Q: The target is a DUF2452 domain-containing protein from Hydrotalea, possibly just one domain of it: MSVLPYASSVGSVVIQPTKQGMIKHKALTAMEEQTNMQLEQIKQQIELLARQAQEIRKRRELSLMIYDAQINFKPQIGQVYYLYEKKDGNYLLSLVAPKEWAGSGPFKQFLASVQLLTDHTWVEVA
The starting binder is a nanobody, numbered sequentially rather than by an antibody scheme: EVQLVESGGGVVQPGGSLRLSCAASGFTLGDLVMYWYRQAAGIERELIASISGYGRTKYVDSVKGRFTISRDNSENTMYLQMNSLRAEDTGLYYCASDYGLSLDPSADSMDYWGQGTLVTVSS

This is the structural model for those sequences.
Amino acid sequence: MSVLPYASSVGSVVIQPTKQGMIKHKALTAMEEQTNMQLEQIKQQIELLARQAQEIRKRRELSLMIYDAQINFKPQIGQVYYLYEKKDGNYLLSLVAPKEWAGSGPFKQFLASVQLLTDHTWVEVA
Amino acid sequence: EVQLVESGGGVVQPGGSLRLSCAASGFTLGDLVMYWYRQAAGIERELIASISGYGRTKYVDSVKGRFTISRDNSENTMYLQMNSLRAEDTGLYYCASDYGLSLDPSADSMDYWGQGTLVTVSS
């Protein structure tokens, strides 16, 4: 069984003194390439999961900002609202979109358009 | 591969200013909570500032009013503007982030660290 530097032949290599050293080297190089590819695939999966985790963290931050915000109305499911940072650093949830304010309005910056979902959580909308 | 690279450190006189940069590659900074840590000789790394995905900033009391953290998503870079520098601001400055799995992150929970940039404030 004098086979194989290839992944399809995992398991055994028949070795003679000088030629066997060369066969072992090629098998090790192929194994290193295959294991590097497998590790790269795992790295990609970790990065995808990290992006999902970051999205969850960002949604949690959004919900906390809305919880702390001044709300002068009872929010309705499905309605889009606009979250602002006021000049004093507190938050305001408003029915008035950024371009509907005269001048700069009462806010330091617009943060997000948000929608209340049926499960009573908030999501950012375009 | 995620990498964070700090730059902008140097030697400055007390009262002076420096701006540190943290360039990211491998993913978009706008999705991360990003942190600045500093380490003075003989002291553990200290969190000094953070910026969240929606741009909320926090500072340790010793730097409030003097340091400003900011982020430029078009350049995928975070900044730390350091004004009114003092001798006690001397140290290695690191940017950091994490996978987002900890609700209460600390230096031990950071998954990504830069190499650090040295800031020396000397008279």
Where does it sit?

A: It lies along a helical stretch of the target, from K43 to M65, rich in charged residues and bordered by strands. All structures and outcomes here are computed, not measured.

Q: What does R56I do in the binder's CDR2?

A: R56 rests against target E61 and M65 and hydrogen-bonds to Y91. The substitution is expected to enhance affinity, and this mutant becomes the working design. I56 packs against target M65, E85 and L111, while the backbone of binder G55 bonds to target Q109. A compact hydrophobic side chain probably suits this partly nonpolar patch, letting the loop approach the strands.

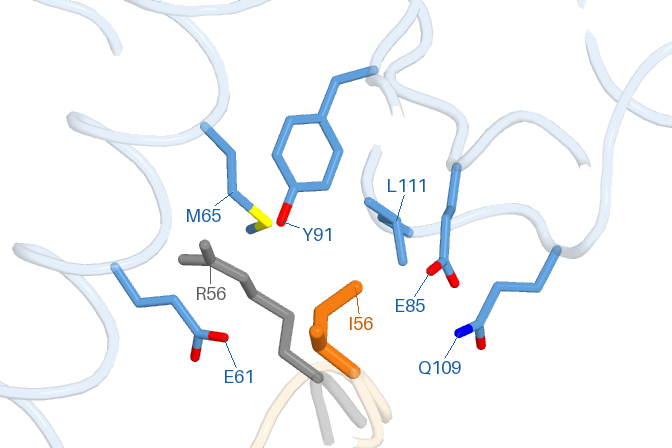
R56I is shown with the old side chain gray, the new one orange, and target E61, M65, E85, Y91, Q109 and L111 blue. Throughout, dashed lines are the polar contacts of just the one model drawn; the text counts only contacts that most of the models share.

Q: What about S52Q/G100R?

A: S52 in CDR2 hydrogen-bonds to target E61, and G100 in CDR3 grazes target A53, Q54 and R57. The pair is expected to reduce affinity sharply and is dropped. The mutant has no reliable predicted placement. Either larger residue might crowd the helix, but their effects cannot be separated.

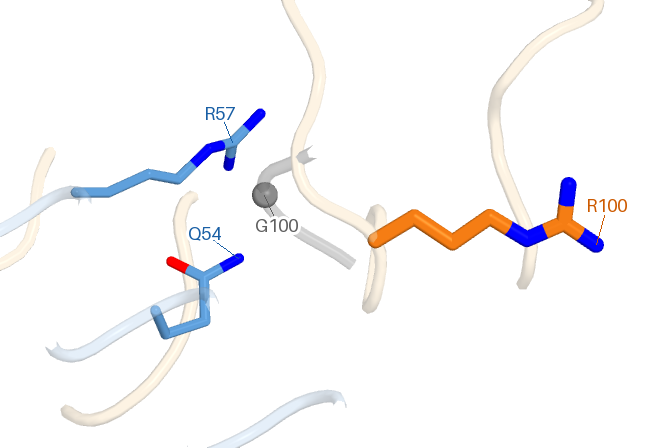
G100R is shown with target Q54 and R57.

Q: How does G53F/Y99R fare?

A: G53 in CDR2 scarcely meets target K58 and E61. Y99 in CDR3 touches target A50 and bonds through its backbone to Q54. Together the substitutions are expected to enhance affinity, so both join the working design. F53 lies across target Q54, R57, K58 and E61. R99 keeps the old contacts and adds a salt bridge to target E47, which also gains a hydrogen bond from binder Y112. Added packing, charge pairing or both could be responsible.

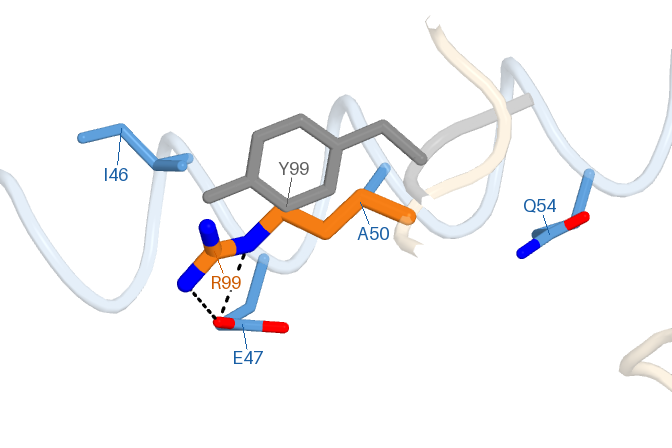
Y99R is shown with target I46, E47, A50 and Q54.

Q: And S52T?

A: This replaces the serine bonded to target E61. Predicted affinity is essentially unchanged, and S52 stays. Threonine keeps the bond and adds packing on E61, while binder V33 and Y35 reach target R57. The shared hydroxyl may be what matters.

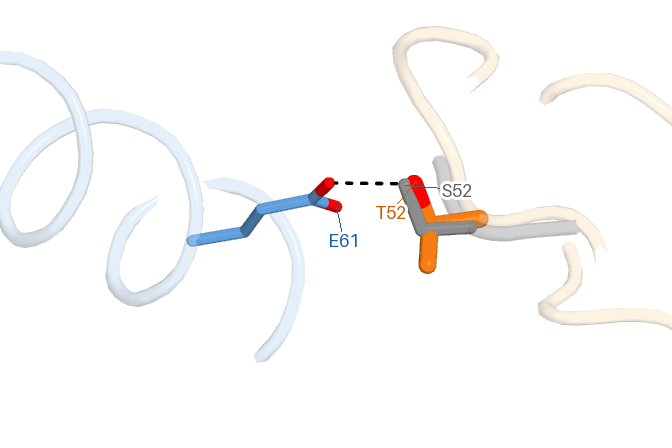
S52T is shown with target E61.

Q: What happens with F53Y?

A: F53 covers target Q54, R57, K58 and E61, with a backbone bond to E61. Adding a hydroxyl is expected to enhance affinity, and Y53 is carried forward. It loses that backbone bond but still packs against R57, K58 and E61, and now hydrogen-bonds to Q54 and R57. The backbone of binder S102 also bonds to target R57. Tyrosine plausibly suits these long polar side chains by covering their stems and bonding to their tips.

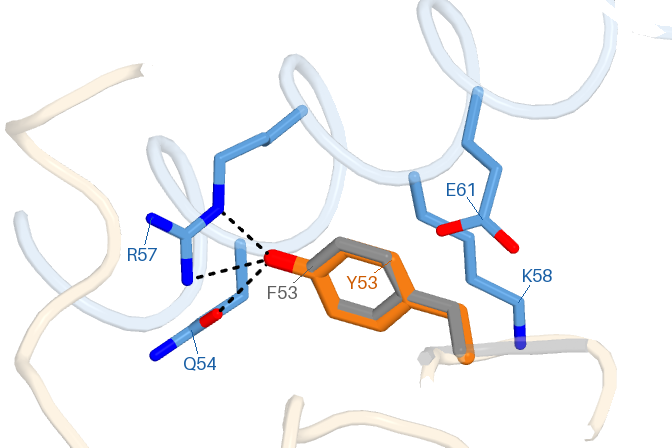
F53Y is shown with target Q54, R57, K58 and E61.

Q: What does R99M do?

A: R99 touches target I46 and A50, pairs with E47 and makes a backbone bond to Q54. Methionine is expected to leave affinity about the same, so R99 remains. M99 retains the A50 and Q54 contacts. Both it and binder Y112 lack contact with target E47, although the backbone of binder E1 now bonds there. The salt bridge therefore seems dispensable.

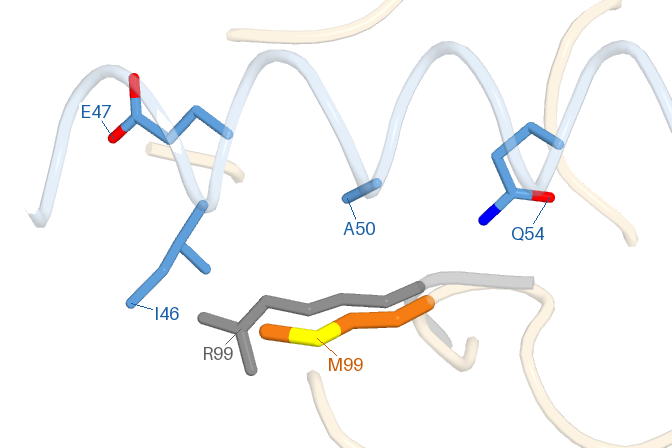
R99M is shown with target I46, E47, A50 and Q54.

Q: How about G100F?

A: G100 only skims target A53, Q54 and R57. Phenylalanine is expected to reduce affinity and is not kept. The ring finds little to touch, and the binder loses G26's backbone bond to target R51, D31's salt bridge to target K58 and R99's packing on target I46. G26 and D31 lie in CDR1, which suggests that the binder shifts as a whole.

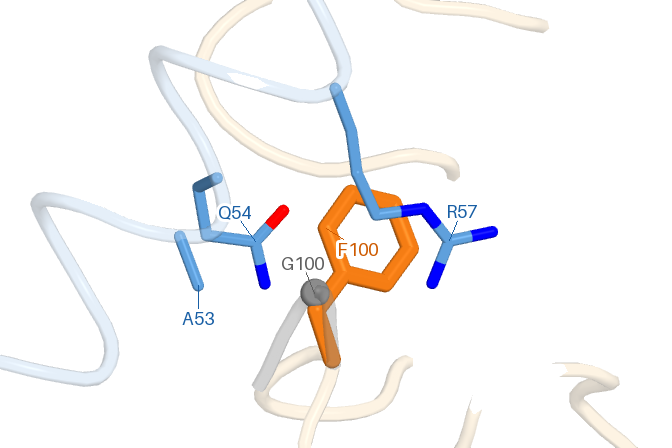
G100F is shown with target A53, Q54 and R57.

Q: And Y112H, in CDR3?

A: Y112 packs against and hydrogen-bonds to target E47. Histidine is expected to reduce affinity greatly, so tyrosine stays. H112 makes no lasting target contact, and the G26 and D31 links disappear along with binder Y53's bond to target Q54. Since R99M tolerates losing Y112's contacts with E47, the tyrosine may matter more for supporting the loop's shape.

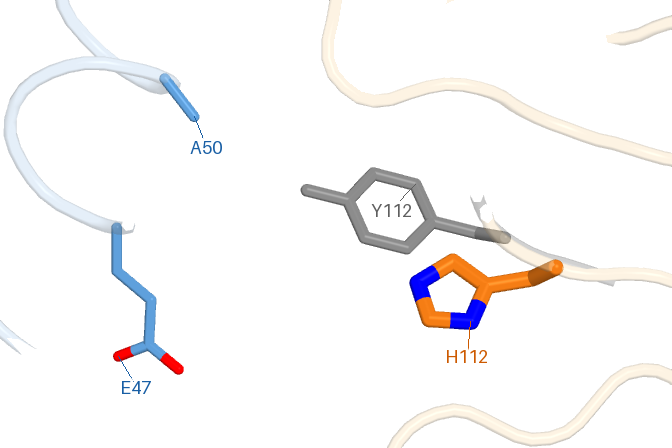
Y112H is shown with target E47 and A50.

Q: What comes of G100N?

A: The glycine again starts with only faint contact along the target helix. This mutant is expected to reduce affinity steeply and is set aside. N100 just brushes target R57, while binder G26, D31 and Y53 lose their bonds to target R51, K58 and Q54, respectively. Asparagine is smaller than phenylalanine yet fares worse, so the loop may need glycine's backbone freedom as well as its small size.

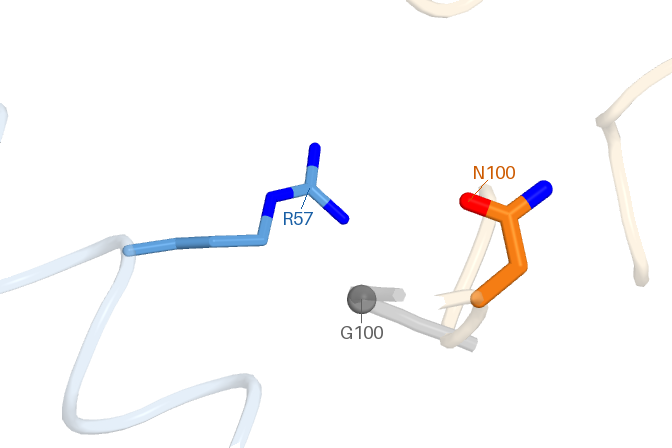
G100N is shown with target R57, the old binder laid onto the new pose.

Q: And G100Y?

A: In place of glycine's glancing contacts with target A53, Q54 and R57, tyrosine is expected to reduce affinity, leaving the working design as it is. Y100 packs against target I46, E47 and A50 and hydrogen-bonds to E47. However, the G26 and D31 links go, as does binder I56's packing on target E85. The local gains apparently come at the expense of the wider fit.

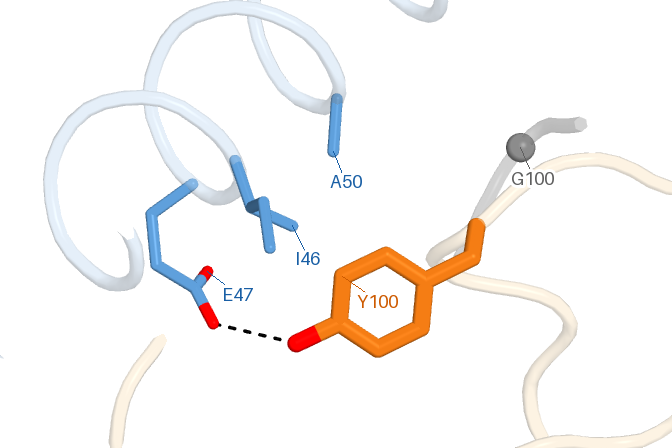
G100Y is shown with target I46, E47 and A50, the old binder laid onto the new pose.

Q: What about R99E/L103V, both in CDR3?

A: R99 engages target I46, E47, A50 and Q54, while L103 leans on target R57 and R60. The combination is expected to reduce affinity severely, and neither substitution is adopted. E99 hardly reaches the target, V103 has no stable contact, and binder G26, D31 and Y53 lose bonds. Glutamate may be repelled by target E47, and valine may be too short, but neither is tested alone.

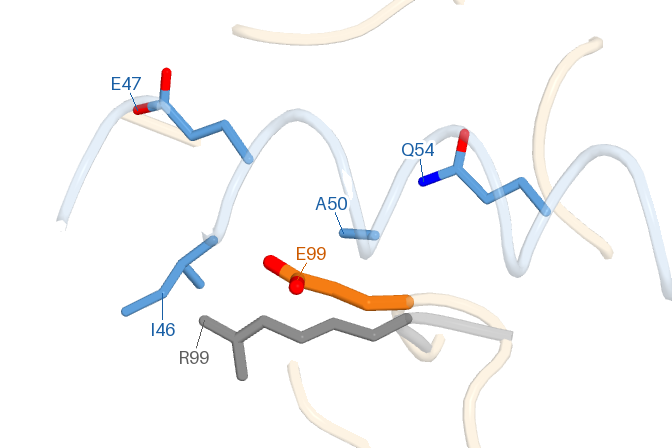
R99E is shown with target I46, E47, A50 and Q54.

Q: How does I56M compare?

A: In the working design, I56 nestles against target M65, E85, Y91 and L111. Methionine is expected to reduce affinity by a wide margin, so I56 is retained. M56 touches only target E61 and M65, while binder Y54 loses target L111 and binder G55 loses target Q109. With arginine also less favored, the patch seems to prefer a short, branched shape, and hydrophobicity alone appears insufficient.

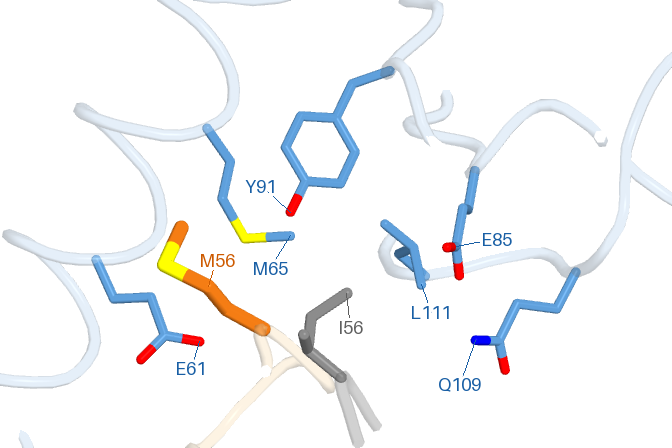
I56M is shown with target E61, M65, E85, Y91, Q109 and L111.

Q: What does G100W do?

A: It replaces the glycine lying lightly beside target A53, Q54 and R57. Tryptophan is expected to reduce affinity and is passed over. W100 makes only marginal contact, the G26 and D31 links vanish, and binder Y53 loses its bond to target R57. This too fits a loop whose seating depends on glycine.

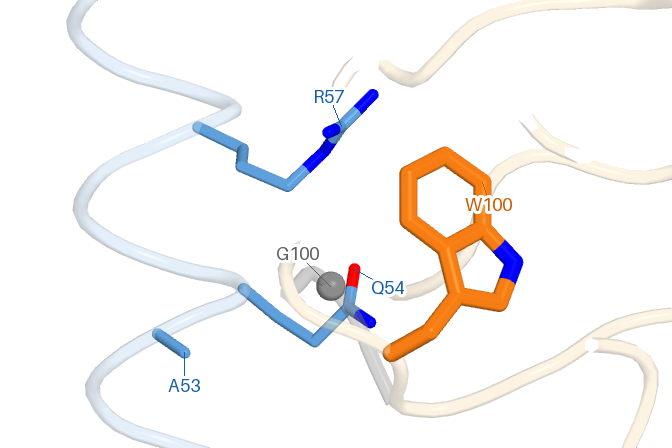
G100W is shown with target A53, Q54 and R57.

Q: And D98N, in CDR3?

A: D98 forms a salt bridge with target R57 and a backbone bond with Q54. The amide is expected to reduce affinity strongly, so D98 stays. N98 keeps neither interaction, and binder G26, D31 and Y53 lose bonds too. Because the two side chains are similar in size, the missing negative charge is the likely cause.

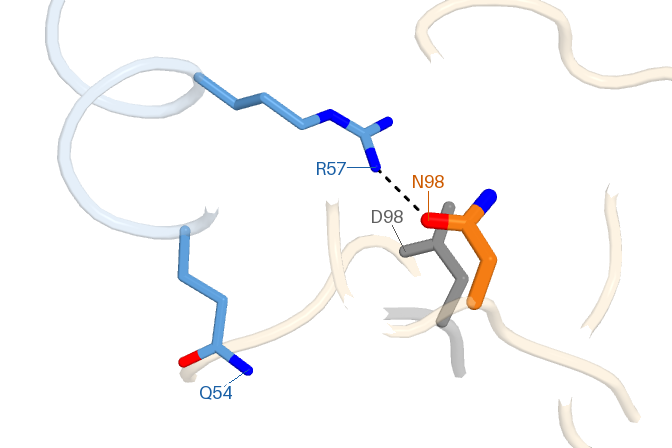
D98N is shown with target Q54 and R57.

Q: What happens with R99I/L103E?

A: R99 pairs with target E47 and contacts I46, A50 and Q54, while L103 covers target R57 and R60. This mutant is expected to reduce affinity and is not carried forward. I99 keeps the A50 and Q54 contacts, and E103 forms a salt bridge with R60, but binder Y53 and Y112 lose their bonds to target R57 and E47, respectively. Losing leucine's packing may contribute, though isoleucine's branching could also be responsible.

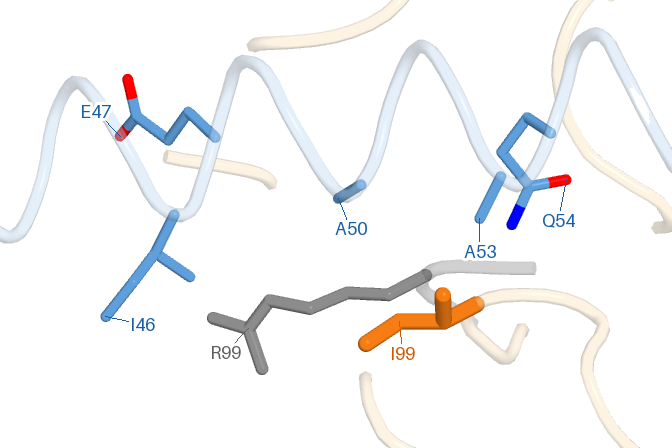
R99I is shown with target I46, E47, A50, A53 and Q54.

Q: Which design ranks highest overall?

A: G53Y/R56I/Y99R, which is expected to enhance affinity greatly over the start, with moderate confidence in its modelled interface. Its sequence is: EVQLVESGGGVVQPGGSLRLSCAASGFTLGDLVMYWYRQAAGIERELIASISYYGITKYVDSVKGRFTISRDNSENTMYLQMNSLRAEDTGLYYCASDRGLSLDPSADSMDYWGQGTLVTVSS

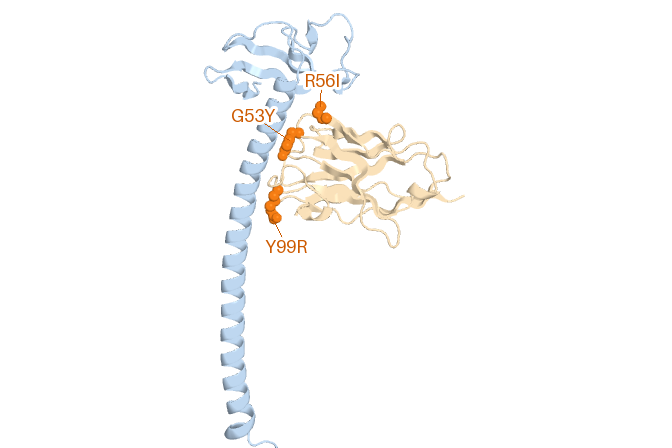
The final complex shows the target pale blue, the binder pale orange and the side chains that differ from the start as orange spheres.

Q: What does this target want from a binder?

A: In CDR2, the predictions favor a small hydroxyl residue at 52 for target E61, tyrosine at 53 across the helix, and compact, branched isoleucine at 56 against target M65 and the strands. Binder Y54 also makes broad contact, though it is never varied. In CDR3, they favor aspartate at 98 facing target R57, glycine at 100 and tyrosine at 112. Position 99 accepts arginine or methionine, while support for leucine at 103 comes only from paired substitutions.

They disfavor long, flexible side chains at 56, neutralizing 98 and every replacement tried at 100. Less favored mutants often lose the CDR1 links to target R51 and K58, so a new local contact is best judged by whether the rest of the interface survives it.